The target is 2-C-methyl-D-erythritol 4-phosphate cytidylyltransferase from Caldicellulosiruptor.

Target sequence: MKTCAILCAAGKGTRFGGNTPKQFLFLKNKMIIEYSLEVFEKSHFIDGIVLLVPQGFEDIARYLKDKFSKVIFWDYGGNERADTVKRGLEILKGECDIVAIHDSARPFITLELLEKLIADVETHFAVAPGILANDTVKFVVDGHIQNTLPRSNICLIQTPQVFKFDLIYRGYEMFKNELFTDDLQYVERLGIKPKIIENSRINFKITTKEDLLIAEAIVEKGYW

Starting minibinder sequence: SEPDEDTPENRRKRRRAKRLLRAIRKFLRRAKRSGRMTPIAQYIEDAADRFEDLIDAGQIKNAEGWYELLKYFLERQIKALDDADN

Modelled complex:
């Protein structure tokens, strides 16, 4: 049984307004991307990591490949997240039985989470972490509330999203013209019901400058 | 964060950090003059600014990862500029 990771780092961070992609910004003494890379590197279940980066940042990709022995390959990502993941899947075709697909802007994953996701995928074929909705959830159209949704059935999804390789590869092939926002959607369209593992809000995606302030406080306290 | 303790080791690390920063600033001036401020060169400039702030604030331990990364890139980018000039 061989398990590999695809680390999606090809986003250019335009929501920050700066020139540096957010995954390459420093969070204390290392880049944001290095936090999750350390977890994948440490895990006894991860056999290889494929790193997808934006154009112009190949020197960072080489640095990370030299630093993390489990980074076996890097390439440029595509125009959309789905294109980036597809490239990682093509690189890994025939190389692994399980694939973990992770957003590099989520630094605060844990070994315990990763190992549970990998263990559960053997039975459930697709597994991901999520947060059950805590606030009342509204359906909104053109700035007006239409109705209240049943929040007890709503989950905010995170990564790593872990799959049997052949399943997610088939999903990407059959629905290659779709631009879904996460990888689970590709297997949902195959009729699979992915399993959710409840996880911590600490595994948030860094998207704003406020998120960086929160992330700095988390690292200072060692709270993940 | 609080400044690190003023030890002989931390003074040595501060001195090598300042040497690296001078070398980076020299590289950046050369890159600018030759019109070669690539995305990675811009990244190096931004990282060096943050690294300098940490060193000036006495945060030597927090700066160690910056030192290793900047040293790695500087060596490679000087070679790339030398190749492009020749």
């Amino acid at each position: 049984m061989k398990t590999c990771a695809i680390l999606c780092a090809a986003g250019k961070g335009t929501r920050f307004g700066g020139n540096t992609p957010k995954q390459f910004l420093f969070l204390k003494n290392k880049m944001i991307i290095e936090y999750s890379l350390e977890v994948f590197e440490k895990s006894h279940f991860i056999d290889g990591i494929v790193l997808l980066v934006p154009q112009g940042f190949e020197d960072i990709a080489r640095y990370l490949k030299d630093k993390f022995s489990k980074v076996i390959f890097w390439d440029y990502g595509g125009n959309e997240r789905a294109d980036t993941v597809k490239r990682g899947l093509e690189i890994l075709k025939g190389e692994c039985d399980i694939v973990a697909i992770h957003d590099s802007a989520r630094p605060f994953i844990t070994l315990e989470l990763l190992e549970k996701l990998i263990a559960d995928v053997e039975t459930h074929f697709a597994v991901a972490p999520g947060i059950l909705a805590n606030d009342t959830v509204k359906f909104v159209v053109d700035g007006h509330i239409q109705n209240t949704l049943p929040r007890s059935n709503i989950c905010l999804i995170q990564t790593p999203q872990v799959f049997k390789f052949d399943l997610i590869y088939r999903g990407y092939e059959m629905f290659k013209n779709e631009l879904f926002t996460d990888d689970l959607q590709y297997v949902e369209r195959l009729g699979i019901k992915p399993k959710i593992i409840e996880n911590s809000r600490i595994n948030f995606k860094i998207t704003t400058k406020e998120d960086l302030l929160i992330a700095e406080a988390i690292v200072e306290k060692g709270y993940w | 964060s609080e400044p690190d303790e003023d030890t002989p080791e931390n003074r040595r690390k501060r001195r090598r950090a300042k040497r690296l920063l001078r070398a980076i600033r020299k590289f950046l001036r050369r890159a600018k003059r030759s019109g070669r401020m690539t995305p990675i060169a811009q990244y190096i400039e931004d990282a060096a600014d943050r690294f300098e702030d940490l060193i000036d604030a006495g945060q030597i331990k927090n700066a160690e990862g910056w030192y290793e990364l900047l040293k790695y890139f500087l060596e490679r980018q000087i070679k790339a500029l030398d190749d492009a000039d020749n």

All structures here are predicted, and each outcome is calculated from the modelled interface rather than measured.

## Mutant 1: Y72I

Y72I, in helix 3 of the binder, gives no predicted change from the starting design. The tyrosine lies against target Y63 and hydrogen bonds to target D66. Isoleucine keeps the Y63 contact but has no hydroxyl for the hydrogen bond, and binder R76 forms a salt bridge with target D66 instead. One polar interaction may be compensating for the other. The starting design remains the best so far.

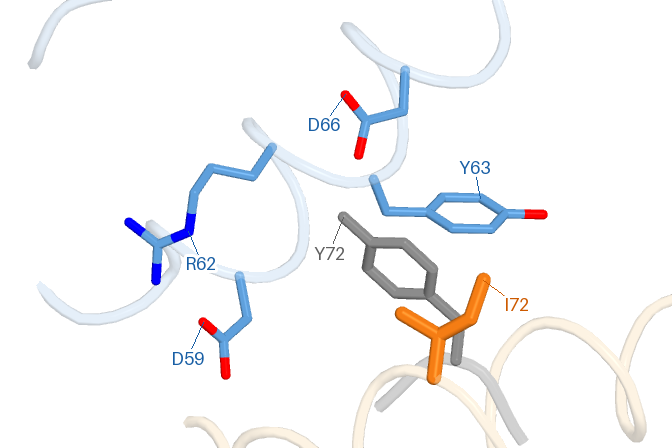
Y72I, with the old side chain in gray, the new one in orange, and target D59, R62, Y63 and D66 in blue. These views use one predicted model apiece and draw its polar contacts as dashes; the text follows the consensus of the predictions, so the two can differ.

## Mutant 2: Y43F

The helix 2 substitution Y43F makes a poorer predicted binder than the starting design. Tyrosine rests its ring against target T20, F24 and I60 and hydrogen bonds to the backbone of F24. Phenylalanine still meets T20 and I60 and picks up target M31, but it loses both the packing and the hydrogen bond with F24. Since the side chains differ only by a hydroxyl, that group probably helps anchor the ring. Y43 stays.

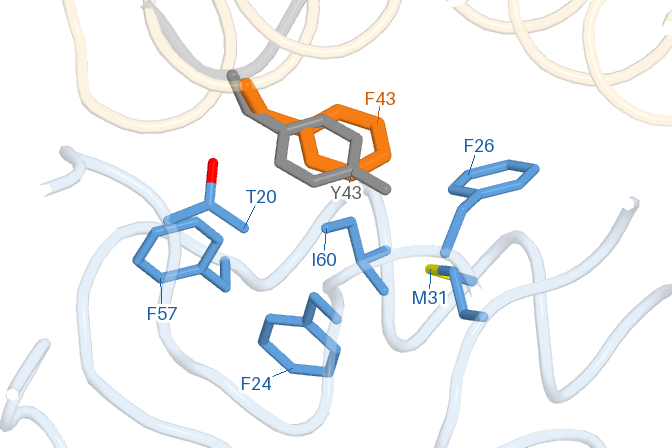
Y43F among target T20, F24, F26, M31, F57 and I60.

## Mutant 3: N62I

N62I, near the beginning of helix 3, is a predicted gain. Asparagine only grazes K28 and N29 in a target loop, whereas isoleucine packs against both. Those target residues have polar tips, but they also offer carbon surface, especially along the lysine chain, and a branched hydrophobic side chain plausibly covers it better. This mutant becomes the best design so far.

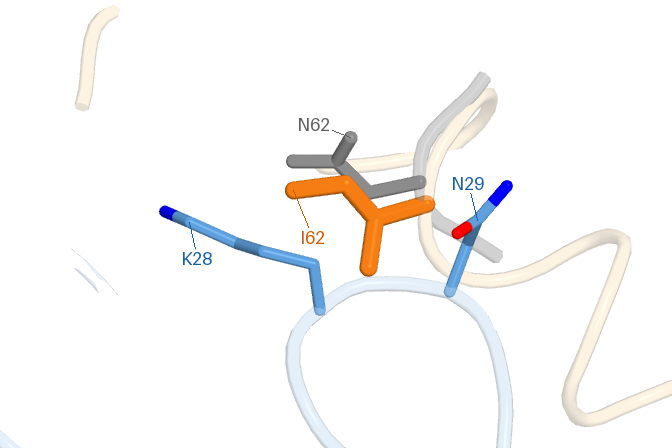
N62I beside target K28 and N29.

## Mutant 4: G65W

Adding G65W in helix 3 is strongly disfavored by the calculation. The glycine makes only glancing contact with target F26 and N29. With tryptophan there, the binder cannot be placed reliably on the target, so there are no new contacts to interpret. A likely explanation is that the helix passes too close to the target to leave room for an indole ring. Glycine is kept.

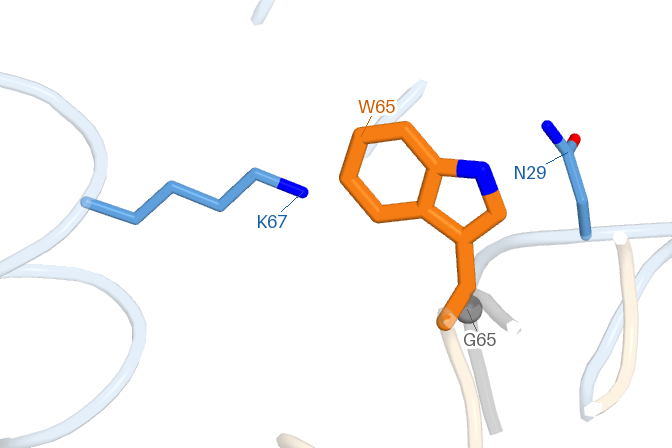
G65W with target N29 and K67.

## Mutant 5: Y72V

Y72V comes out level with the best design so far in the calculation. The short valine has no persistent contact with the target, giving up both the packing on target Y63 and the hydrogen bond to target D66. Together with Y72I, this suggests that the tyrosine's contacts contribute little overall, however convincing they look in a model. The substitution is not carried forward.

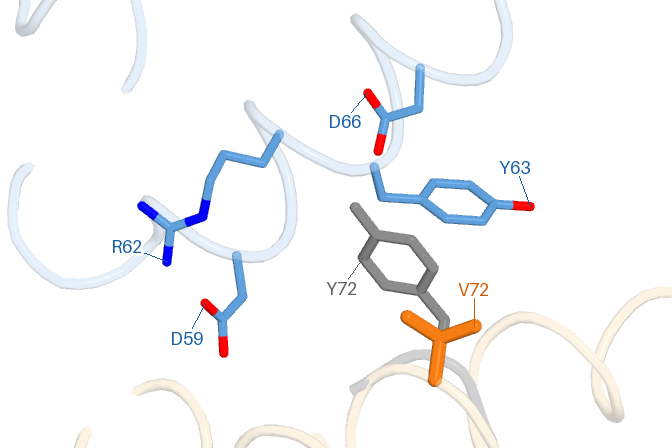
Y72V with target D59, R62, Y63 and D66.

## Mutant 6: A84D

Near the end of helix 3, A84D brings neither a predicted gain nor a loss. Neither alanine nor aspartate has a lasting contact with the target, so the added negative charge presumably sits too far from the interface to matter. The design keeps A84.

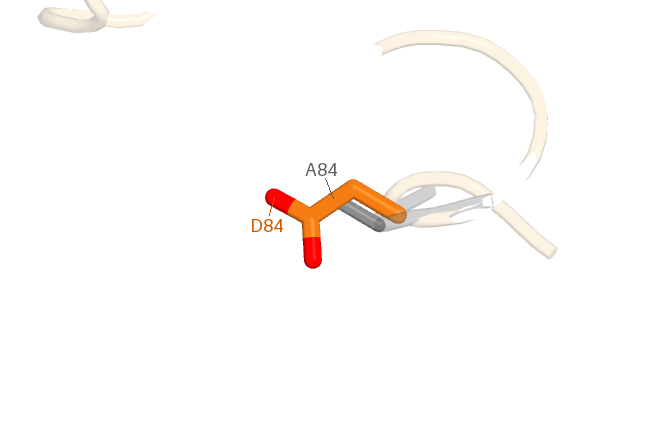
A84D, with no target residue near enough to be drawn.

## Mutant 7: F73R

F73R, in the middle of helix 3, produces a large predicted loss. Phenylalanine lies against D59, I60 and Y63 on a target helix, while the arginine mutant yields no trustworthy bound arrangement. Although arginine could in principle pair with target D59, the surface formed by I60 and Y63 is largely nonpolar. Removing an aromatic ring and burying a charge in its place is probably too costly. F73 is retained.

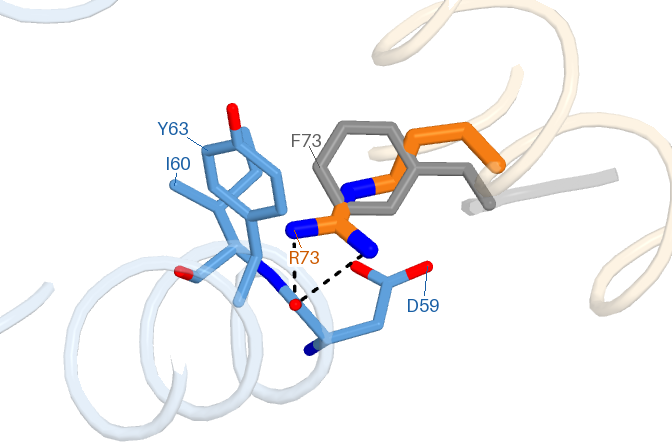
F73R alongside target D59, I60 and Y63.

## Mutant 8: P39F

The calculation disfavors P39F, at the start of helix 2. Proline sits against target loop residues G56 and F57, and phenylalanine touches the same residues, so the contacts alone do not explain the loss. Proline often suits the first turn of a helix, and its compact ring may fit this spot better than a projecting aromatic group. P39 stays in place.

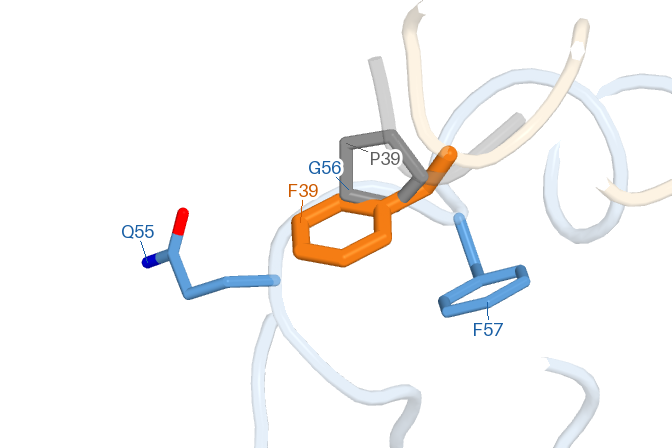
P39F next to target Q55, G56 and F57.

## Mutant 9: I40L

I40L in helix 2 leaves predicted binding essentially unchanged. Both side chains pack against target D59 and I60. Leucine has the same size and much the same hydrophobicity as isoleucine, and moving the branch point brings no new target residue within reach, which is consistent with a neutral result. The best design so far is unchanged.

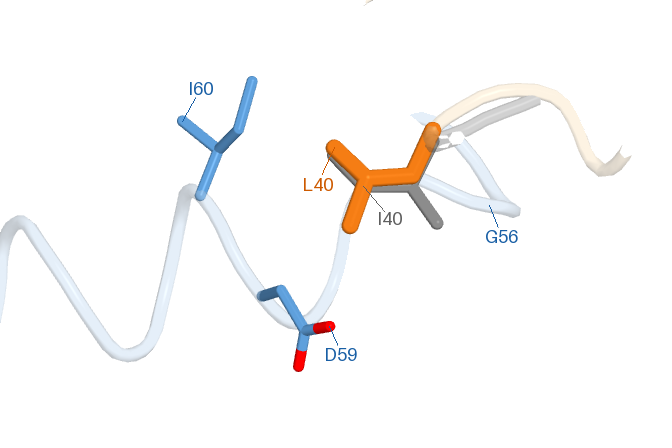
I40L with target G56, D59 and I60.

## Mutant 10: I62H

With I62H, the design is a poorer predicted binder. Isoleucine's packing against target K28 and N29 dwindles to a light touch, much like that of the original asparagine. Histidine has plenty of bulk, so the comparison suggests that this site responds to aliphatic shape and character more than to size. I62 is kept.

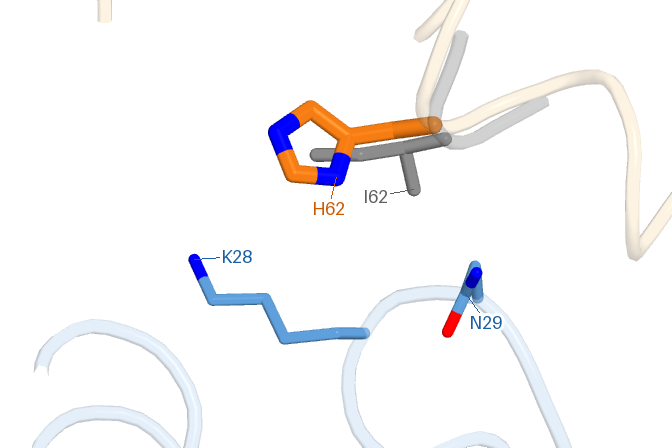
I62H beside target K28 and N29.

## Mutant 11: I40M

I40M is favored by the calculation. Methionine preserves the contacts with target D59 and I60 and also reaches target F57. Its longer, unbranched chain can apparently extend to an aromatic surface that isoleucine and leucine both miss, and its sulfur-containing end is well suited to packing against a ring. M40 joins I62 in the best design so far.

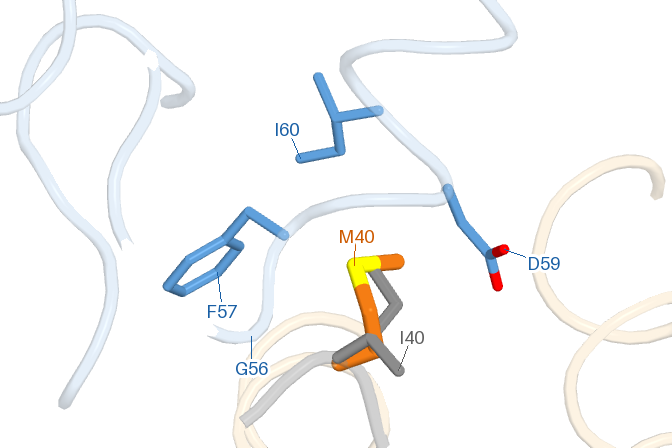
I40M among target G56, F57, D59 and I60.

## Mutant 12: Q42N

Q42N, in helix 2, makes no appreciable difference to the prediction. Glutamine rests against target N19, while asparagine, shorter by a methylene, only brushes it. That contact seems to be peripheral, since weakening it has no evident cost. Q42 remains.

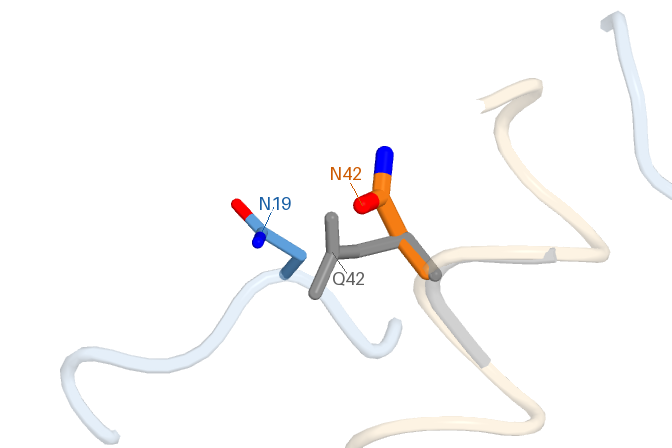
Q42N near target N19.

## Mutant 13: R76Y

A predicted loss follows from R76Y in helix 3. In the best design so far, the arginine lies against target D59, whereas tyrosine leaves D59 and packs on target R62. Removing a positive charge near another arginine might look helpful, but the result suggests that a long cationic side chain beside the acidic D59 is worth more than the new ring contact. The design keeps R76.

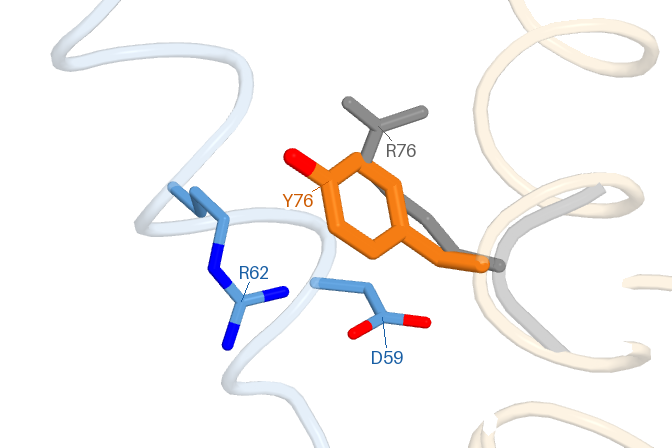
R76Y with target D59 and R62.

## Mutant 14: Y43S

Y43S gives a far poorer predicted binder. Serine touches target T20 and hydrogen bonds to it, but the packing against target F24 and I60 is gone, as is the hydrogen bond to the F24 backbone. Elsewhere, binder D46 gains a hydrogen bond to the backbone of target T20, and binder M40 loses its contact with target D59.

The new polar contacts evidently do not replace the ring. Phenylalanine is a plain predicted loss here and serine a large one, which suggests that both the aromatic body and the hydroxyl at its tip matter. Y43 is retained.

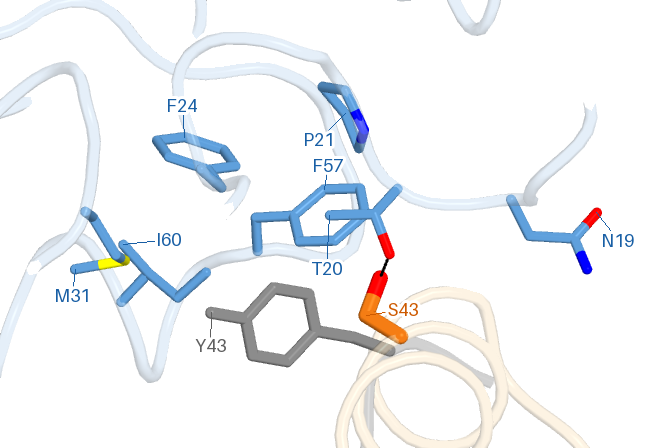
Y43S among target N19, T20, P21, F24, M31, F57 and I60.

## Mutant 15: L69P

L69P, within helix 3, makes a better predicted binder. Leucine contacts target F26, M31 and Y63, and proline keeps F26 and Y63 while letting go of M31. Neighboring positions gain contacts: binder W66 now packs against target N29, and binder Y72 against target R62.

Proline inside a helix is usually a liability, because it lacks the backbone NH for helical hydrogen bonding. Here its smaller size, or a slight bend, may let the neighboring turns settle closer to the target, though an interface prediction does not establish that the binder folds as stably. P69 is carried forward with M40 and I62.

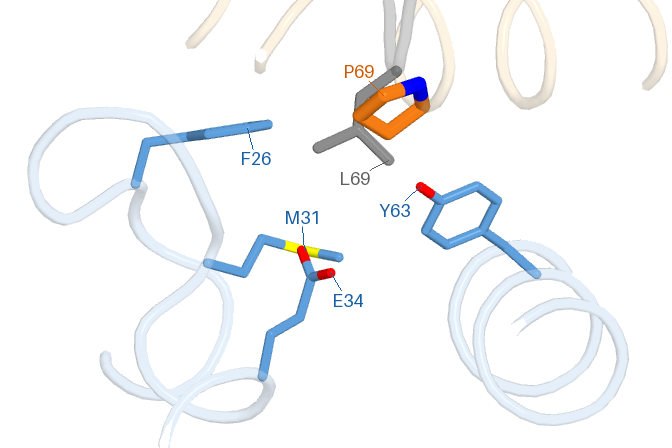
L69P with target F26, M31, E34 and Y63.

## Mutant 16: Q77R

The calculation is indifferent to Q77R in helix 3. Glutamine's hydrogen bond to target D59 becomes a salt bridge, and binder D46 gains a hydrogen bond to the backbone of target N19. The charge pair may add little because it must compete with water, and because binder R76 already places a positive charge near D59. Q77 stays.

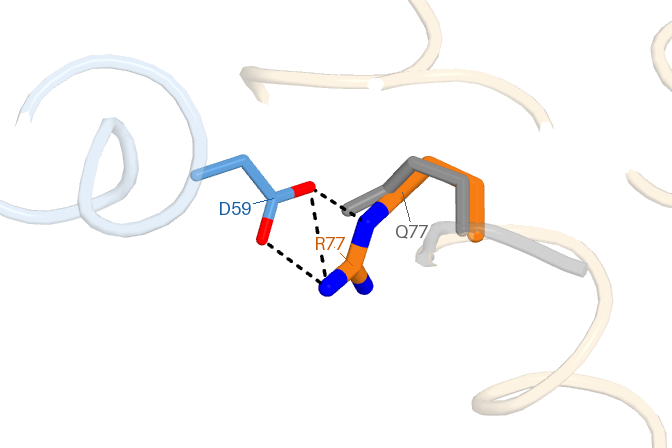
Q77R beside target D59.

## Mutant 17: W66Y

W66Y, also in helix 3, is predicted to bind about as well as the best design so far. Tryptophan packs against target F26 and N29 and hydrogen bonds to the backbone of target K28. Tyrosine keeps only the F26 contact, which suggests that aromatic packing there may be the useful part of this position's role. The substitution is not adopted.

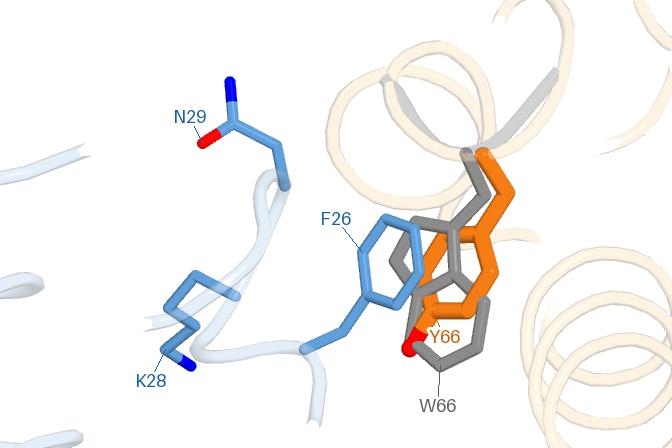
W66Y with target F26, K28 and N29.

## The final design

The best design overall combines I40M, N62I and L69P, and it is a far better predicted binder than the starting design, with a confidently modelled interface.

Final sequence: SEPDEDTPENRRKRRRAKRLLRAIRKFLRRAKRSGRMTPMAQYIEDAADRFEDLIDAGQIKIAEGWYEPLKYFLERQIKALDDADN

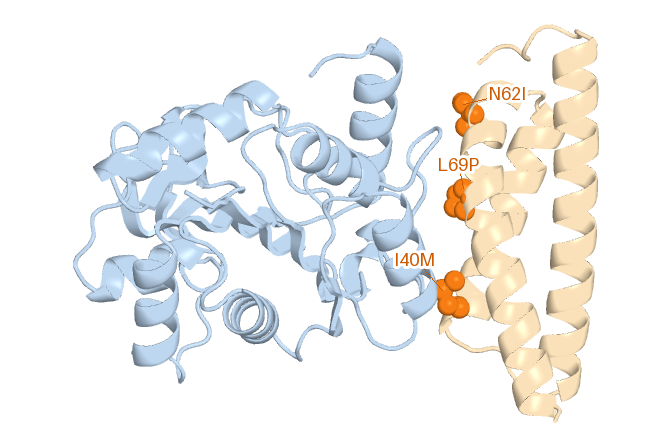
The whole final complex, with the target in pale blue, the binder in pale orange, and the side chains changed by I40M, N62I and L69P as orange spheres.

## What this target wants from a binder

The predictions favor a binder that covers target F24, F26, F57, I60 and Y63 with aromatic and hydrophobic side chains from helices 2 and 3. Binder Y43 and F73 appear to carry the interface. Position 43 does best with a ring that also hydrogen bonds to the target F24 backbone. Position 73 favors a nonpolar ring against target I60 and Y63, although arginine is the only alternative tested.

Around that core, the predicted gains seem to come from fit: a long, flexible methionine at binder position 40 to reach target F57, an aliphatic side chain at 62 against target K28 and N29, and a compact proline at 69 against target F26 and Y63. Arginine is preferred to tyrosine at binder position 76, where it forms a salt bridge with target D59 in the final model. Binder positions 42, 66, 72, 77 and 84 tolerate the substitutions tried, even when hydrogen bonds come or go.

The calculations argue against shrinking binder Y43 or removing its hydroxyl, putting a charged arginine in place of F73, and returning to a polar side chain at 62. They also favor keeping binder P39 and especially G65 small, as a bulky aromatic group at either position is a predicted loss.